Biochemist: How does the starting nanobody sit on its target, a Mor transcription activator family protein from the Burkholderia cepacia complex?

Target: MNLKEVEYLLPRSALTLIAVVGLPATTQLVTKMAGVVFPIPKRKHRAGEARYEELAECVGVEAADSLCYHFGGEILEIPICKAALRELRDREIRSDFDSITKEFSARHAWSKLAIKYHLTSRQIRRILDEPVKLEKEASQLPLI

Starting nanobody: EVQLVESGGGLVQAGGSLRLSCVASGIDLEDHTLAWYRQPPGNERDWVATIYSSFTLYADSVKGRFTVSRDNAKNTLYLQMNSLEPEDTATYYCWDFDNKIWGQGTLVTVSS

Computed backbone of the complex, before any changes:
Amino acid sequence: MNLKEVEYLLPRSALTLIAVVGLPATTQLVTKMAGVVFPIPKRKHRAGEARYEELAECVGVEAADSLCYHFGGEILEIPICKAALRELRDREIRSDFDSITKEFSARHAWSKLAIKYHLTSRQIRRILDEPVKLEKEASQLPLI
Amino acid sequence: EVQLVESGGGLVQAGGSLRLSCVASGIDLEDHTLAWYRQPPGNERDWVATIYSSFTLYADSVKGRFTVSRDNAKNTLYLQMNSLEPEDTATYYCWDFDNKIWGQGTLVTVSS
């Protein structure tokens, strides 16, 4: 997963996580724990050792320590990043379609993609017909 | 070798201003998540500000007084510090989240 390619689609909560733990650790959180409501241990967290270890296994000790520093004693909801993840999936579908259609028909590609991505063939066709959002055009979005 | 080098620290009177620089060599900082931290004497290292693309975030204690920015052409991260207070006295470090490297630090002393 490469959230950098779709950073213009990230919610503010994800941008805040990037600002405090960096993009790699945020990517791990979104990939592994999207939508999870997680109580963050306090900064000097001997009492929350099991919860700390779970967090550190996901994002590493440095990012876990930073989360405890910034959010200690709070309940953190990991952003789902629905729009961003949909765009990444759709880009992958378009790339796969181009590869498959080098040897097979479009109809065959729709079926293979529908199976691979757990979508209907109609949904696959709709994704392939949609215009691609370009990062440079989106760079004019309001600053946050 | 990959390095971050801070500069611009020094002694300044309360109410004054100072601009810190963090210059990178061996890497390109463009598109990186970059931050300033500070370590007051005898205390732990505290987060100050982060910049990622055009997004900036500040610790409450510096909001409105400090501004983080970058100049990609000079491969440099900046911290403009205004309305300095004695509590701002610390060694200031830059941090690159993408490469997980620290600078060596630059000392800022704010006299009352």

Structural biologist: It covers a largely helical surface. Numbering each chain sequentially, without an antibody scheme, CDR2 residues T50, Y52, F55 and L57 meet the target between E7 and A19. In CDR1, D31 pairs with target K4 and T33 touches I18, while CDR3's F97 lies on target V20, V21 and G22. Framework residues D46 and W47 hydrogen-bond to target Y69. All structures and binding changes here are computed, not measured.

Biochemist: Each round starts from the parent sequence, the best design so far. Should the CDR2 substitution F55Y bind worse than that?

Structural biologist: Yes, it is predicted to bind far worse. F55 nestles among target R12, L15, T16 and A19. That snug site may have no room for an added hydroxyl, though the variant cannot be placed reliably enough to tell.

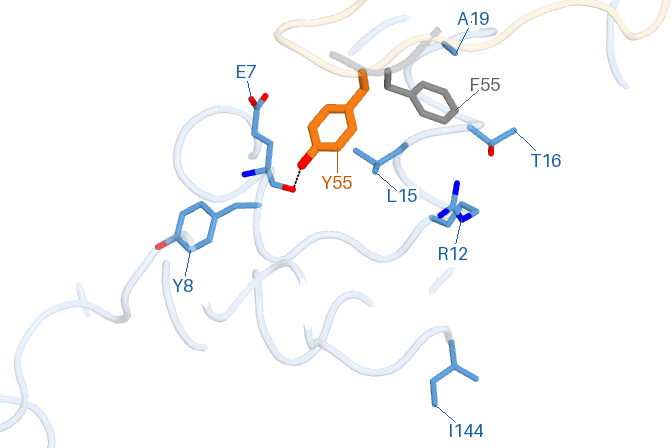
F55Y, with the old side chain gray, the new one orange and target residues blue, including R12, L15, T16 and A19. Throughout, dashed lines are the polar contacts of just the one model drawn; the description keeps to bonds found in a majority of the models.

Biochemist: Does Y52V, in the same loop, improve complementarity?

Structural biologist: No, predicted binding worsens sharply. Y52 hydrogen-bonds to target E7 and rests against L15 and I18. The variant has no dependable binding mode; valine cannot make that bond and is probably too short to fill the space.

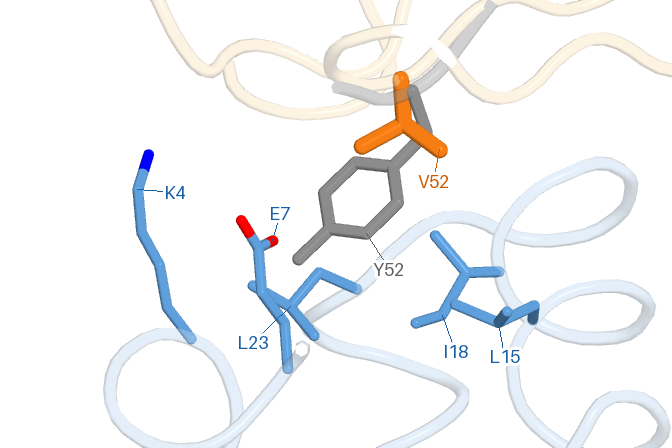
Y52V laid onto the parent's pose, near target E7, L15 and I18.

Biochemist: Rate Y52L as positive, negative or null for affinity.

Structural biologist: Negative, the prediction says. Leucine reaches target E7 and I18 but gives up the hydrogen bond and L15. Neighbouring contacts shift too: binder L57 picks up target L15, while binder T33 and F55 lose I18 and T16, respectively. Hydrophobic bulk alone seems insufficient.

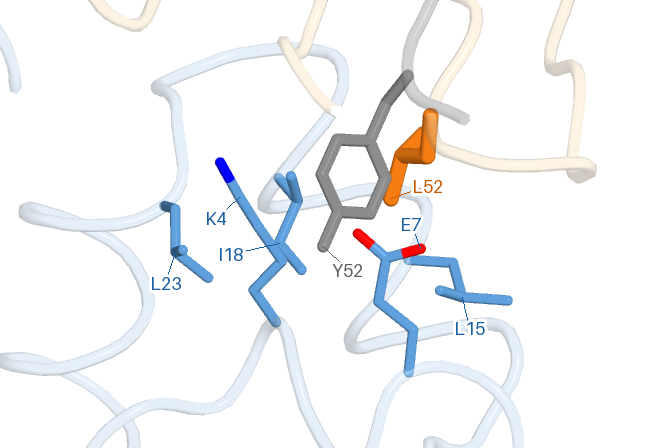
Y52L beside target E7, L15 and I18.

Biochemist: Is binding lost with T50E, also in CDR2?

Structural biologist: Yes, modelled binding declines steeply, leaving no trustworthy pose. T50 sits against target A19 and hydrogen-bonds to its backbone. Glutamate would likely break that bond and push a charge against a nonpolar patch.

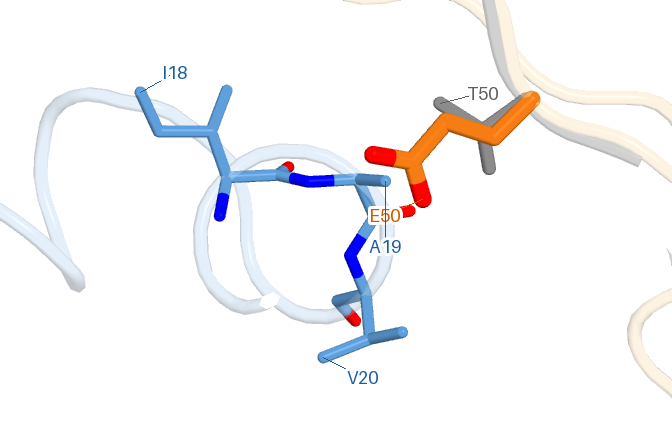
T50E laid onto the parent's pose, near target I18, A19 and V20.

Biochemist: And L57A: good idea or bad idea?

Structural biologist: Bad idea; expected binding drops a long way. This CDR2 leucine also leans on target A19. The variant's placement is uncertain, but trimming the side chain presumably leaves a gap in the hydrophobic packing.

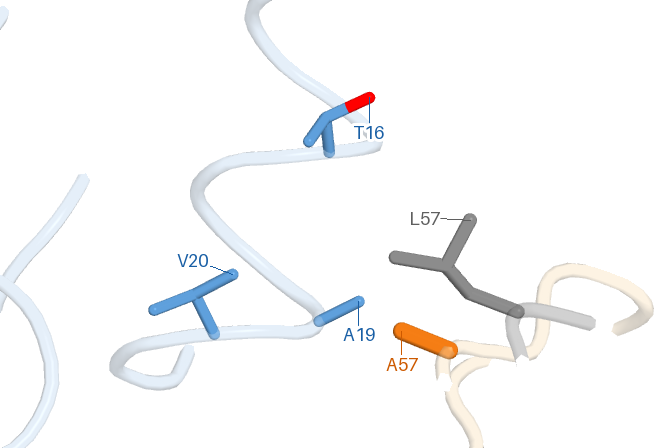
L57A beside target T16, A19 and V20.

Biochemist: Should Y52H bind worse than the parent sequence?

Structural biologist: No, it is predicted to bind about the same. Histidine keeps the hydrogen bond to target E7 and the contact with I18, trading L15 for L23. A ring with a suitably placed donor seems enough, but with no gain, tyrosine stays.

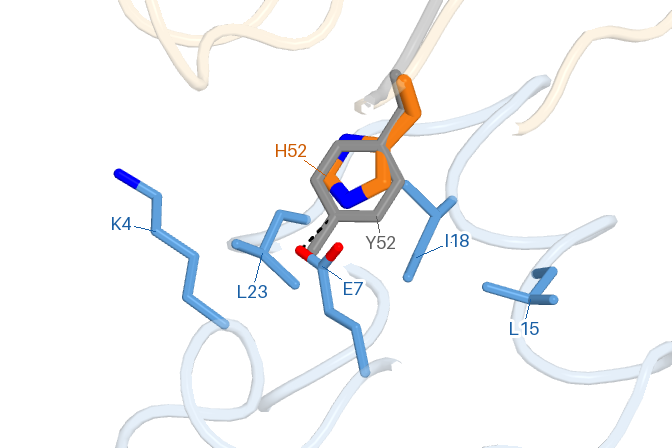
Y52H beside target E7, I18 and L23.

Biochemist: Does D31P, in CDR1, improve the fit?

Structural biologist: Yes, predicted binding improves, and P31 enters the parent sequence. Aspartate makes a salt bridge and a backbone hydrogen bond with target K4, whereas proline only grazes it, so the contacts don't explain the gain. Proline may steady the loop by restricting its backbone.

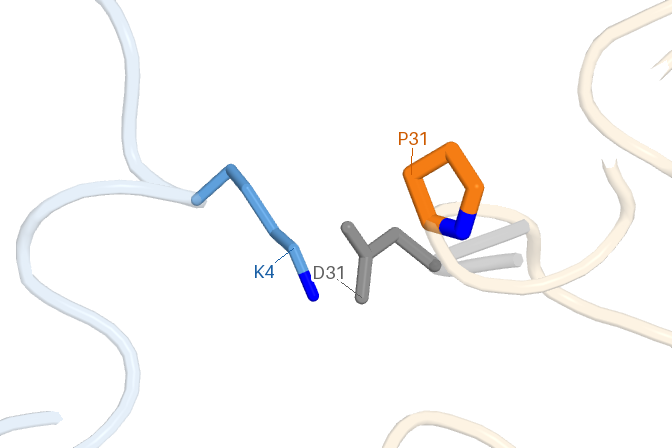
D31P beside target K4.

Biochemist: How would you rate Y52W: positive, negative or null?

Structural biologist: Strongly negative in the prediction, with no convincing pose. Tryptophan has a ring and a donor, but its larger shape probably cannot reproduce tyrosine's fit against target E7, L15 and I18.

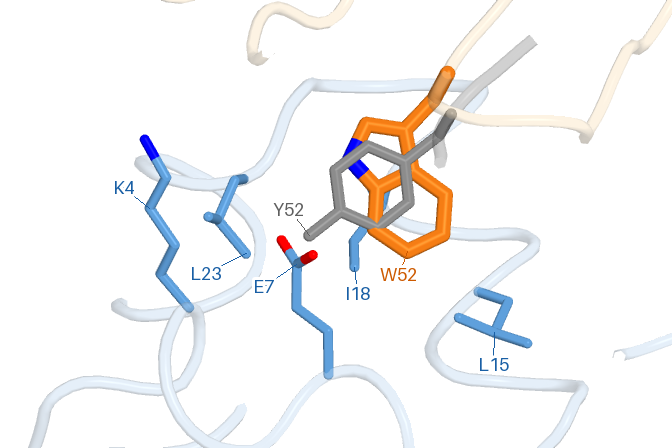
Y52W beside target E7, L15 and I18.

Biochemist: Is binding lost with S53N, next door in CDR2?

Structural biologist: Yes, computed binding falls sharply. In the parent sequence, S53 hydrogen-bonds to target E7. Asparagine's amide may have the wrong geometry to replace that hydroxyl, although the variant's structure is too uncertain to show it.

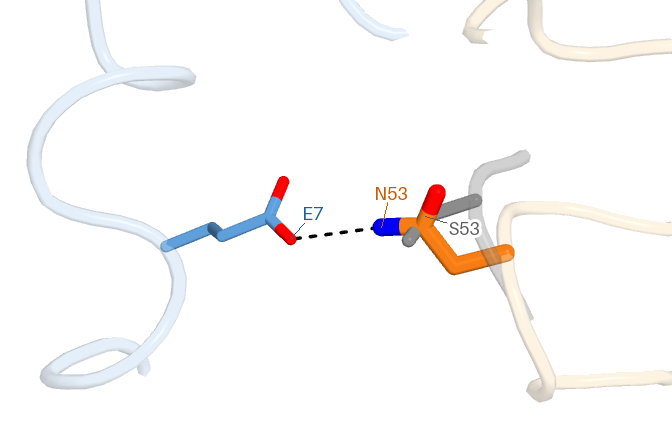
S53N beside target E7.

Biochemist: F97W in CDR3: good idea or bad?

Structural biologist: Good idea; predicted affinity rises. Tryptophan keeps phenylalanine's contacts with target V20, V21 and G22 and extends to E62, A63 and S66, while binder T33 gains target G22. The larger ring apparently bridges two parts of the surface. W97 joins P31 in the parent sequence.

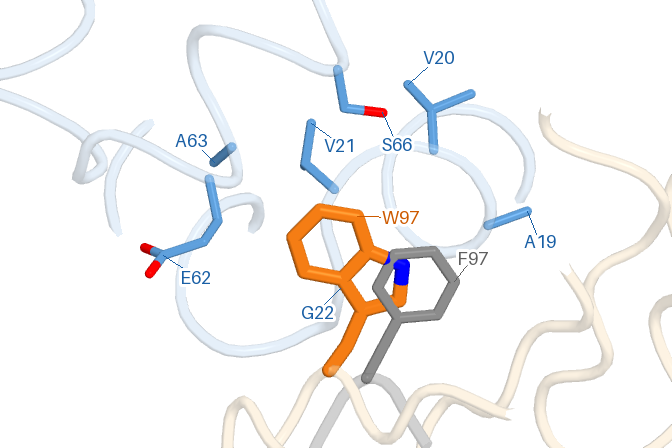
F97W beside target V20, V21, G22, E62, A63 and S66.

Biochemist: Should W97Y bind worse than this new parent sequence?

Structural biologist: Yes, it is expected to bind worse. Tyrosine adds a hydrogen bond to the backbone of target V20 but no longer reaches E62, A63 or S66. That bond seems not to repay the lost packing.

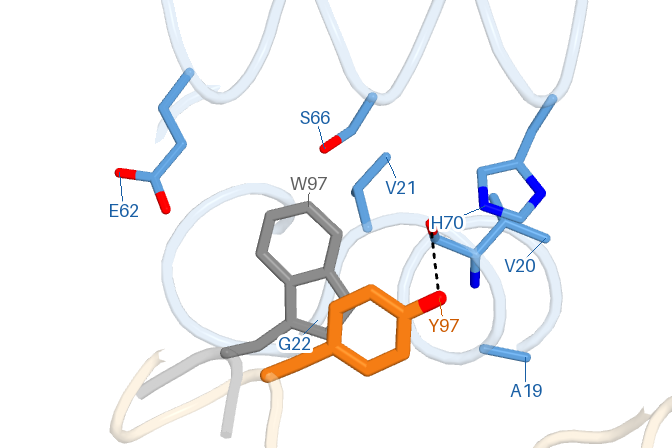
W97Y with target V20, V21, G22, E62 and S66.

Biochemist: Does L57E improve complementarity?

Structural biologist: No, modelled binding worsens greatly, and no reliable arrangement emerges. Leucine's partner, target A19, offers only a methyl side chain, which cannot compensate a carboxylate for shedding water. Together with L57A, this suggests a need for nonpolar bulk.

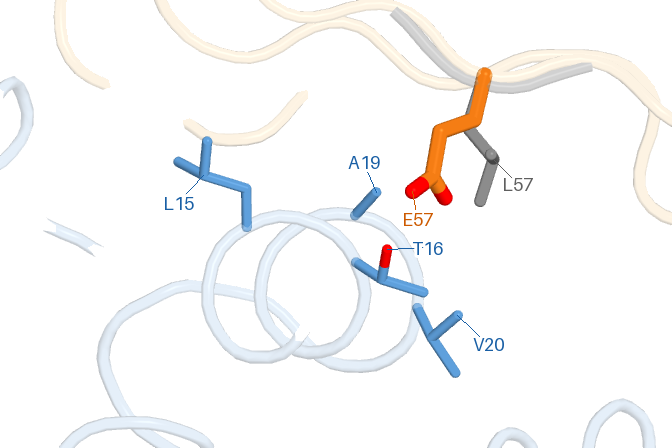
L57E laid onto the parent's pose, near target T16, A19 and V20.

Biochemist: Positive, negative or null for S53T?

Structural biologist: Negative, by a wide predicted margin. Threonine keeps serine's hydrogen bond to target E7 and adds packing against K4 and E7, so the contacts give no clear reason. Perhaps its extra methyl strains the loop.

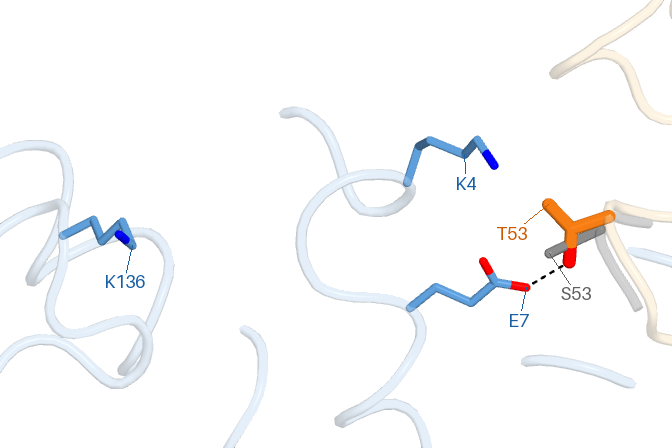
S53T beside target K4, E7 and K136.

Biochemist: Is binding lost with W97T?

Structural biologist: Yes, predicted binding declines severely. Of tryptophan's target partners, threonine holds only V21 and G22. Binder T33 gains contacts with target I18 and A19, but binder T50 loses its hydrogen bond to A19. Removing the ring seems to disturb the wider interface.

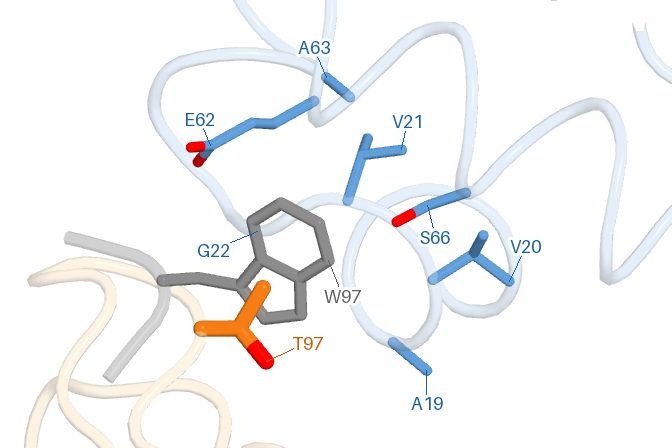
W97T with target V20, V21, G22, E62, A63 and S66.

Biochemist: What about P31L, good idea or bad?

Structural biologist: Bad idea; computed binding drops. Leucine touches target K4 more fully than proline does, but binder Y52 loses the contact it has with K4 in the parent sequence. This fits the idea that proline helps through loop shape, without proving it.

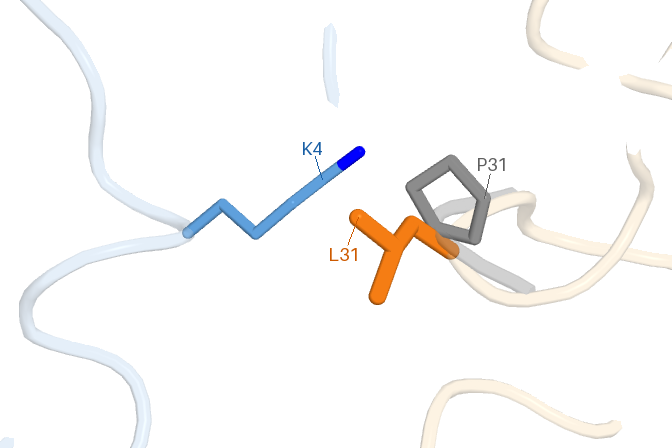
P31L beside target K4.

Biochemist: Should S53R bind worse than the parent sequence?

Structural biologist: Yes, the prediction is worse. Arginine replaces serine's hydrogen bond with a salt bridge to target E7, and binder Y52 loses target K4. The site seems to prefer a small residue, with charge pairing perhaps making arginine less costly than asparagine or threonine.

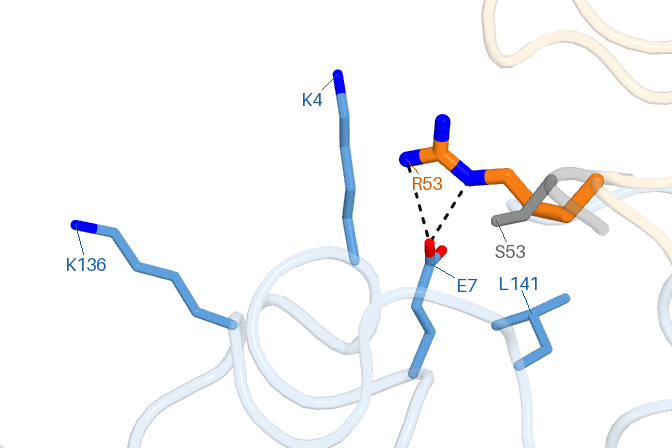
S53R beside target K4, E7, K136 and L141.

Biochemist: Does E30M, in CDR1, improve the interface?

Structural biologist: No, expected binding is essentially unchanged. Glutamate only brushes target K4 and methionine finds no consistent partner, so the position looks peripheral. E30 stays.

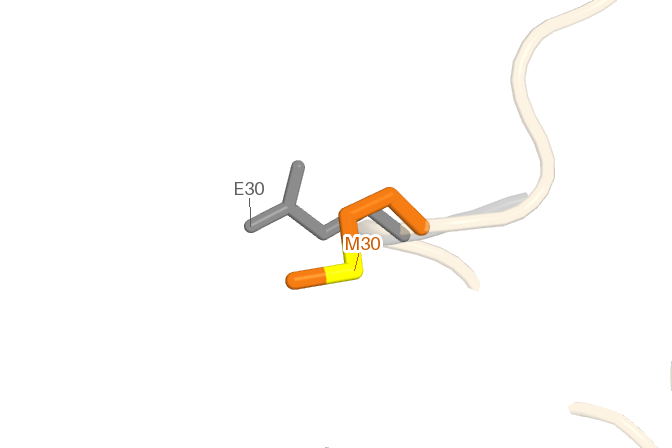
E30M, with no target residue close enough to be drawn.

Biochemist: Which design comes out best overall?

Structural biologist: The one carrying D31P and F97W: EVQLVESGGGLVQAGGSLRLSCVASGIDLEPHTLAWYRQPPGNERDWVATIYSSFTLYADSVKGRFTVSRDNAKNTLYLQMNSLEPEDTATYYCWDWDNKIWGQGTLVTVSS

It is predicted to bind far better than the starting nanobody, with moderate confidence in the modelled interface.

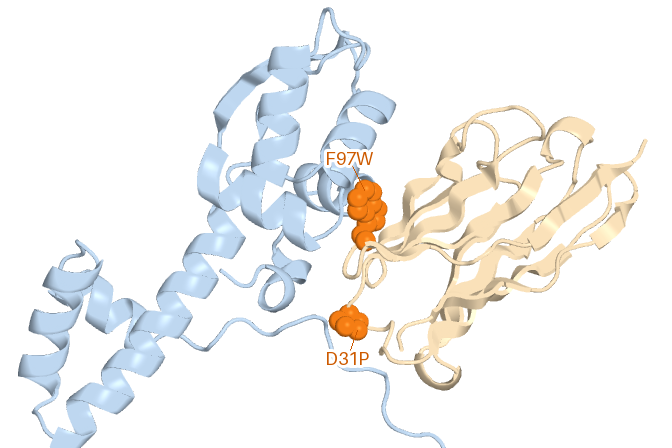
The final complex, with the target pale blue, the binder pale orange, and the side chains from D31P and F97W as orange spheres.

Biochemist: So what does this target want from a binder?

Structural biologist: The predictions favor a closely fitted CDR2. That means threonine at 50 bonding to the backbone of target A19, with nonpolar F55 and L57 against the same helix. Target E7 is best met by tyrosine or histidine at 52 and a small serine at 53. They also favor proline at 31 and a broad tryptophan at 97, spanning the target patches around V20 and E62. Binder W47 at target Y69 and H70, and binder W95 and K100 at target E62, add contacts whose importance is untested.

They argue against glutamate at 50 or 57, a hydroxyl on the ring at 55, aliphatic or oversized residues at 52, enlarging 53, and shrinking 57 or 97. An extra hydrogen bond or salt bridge does not by itself improve predicted binding here; the side chain's shape seems to matter more.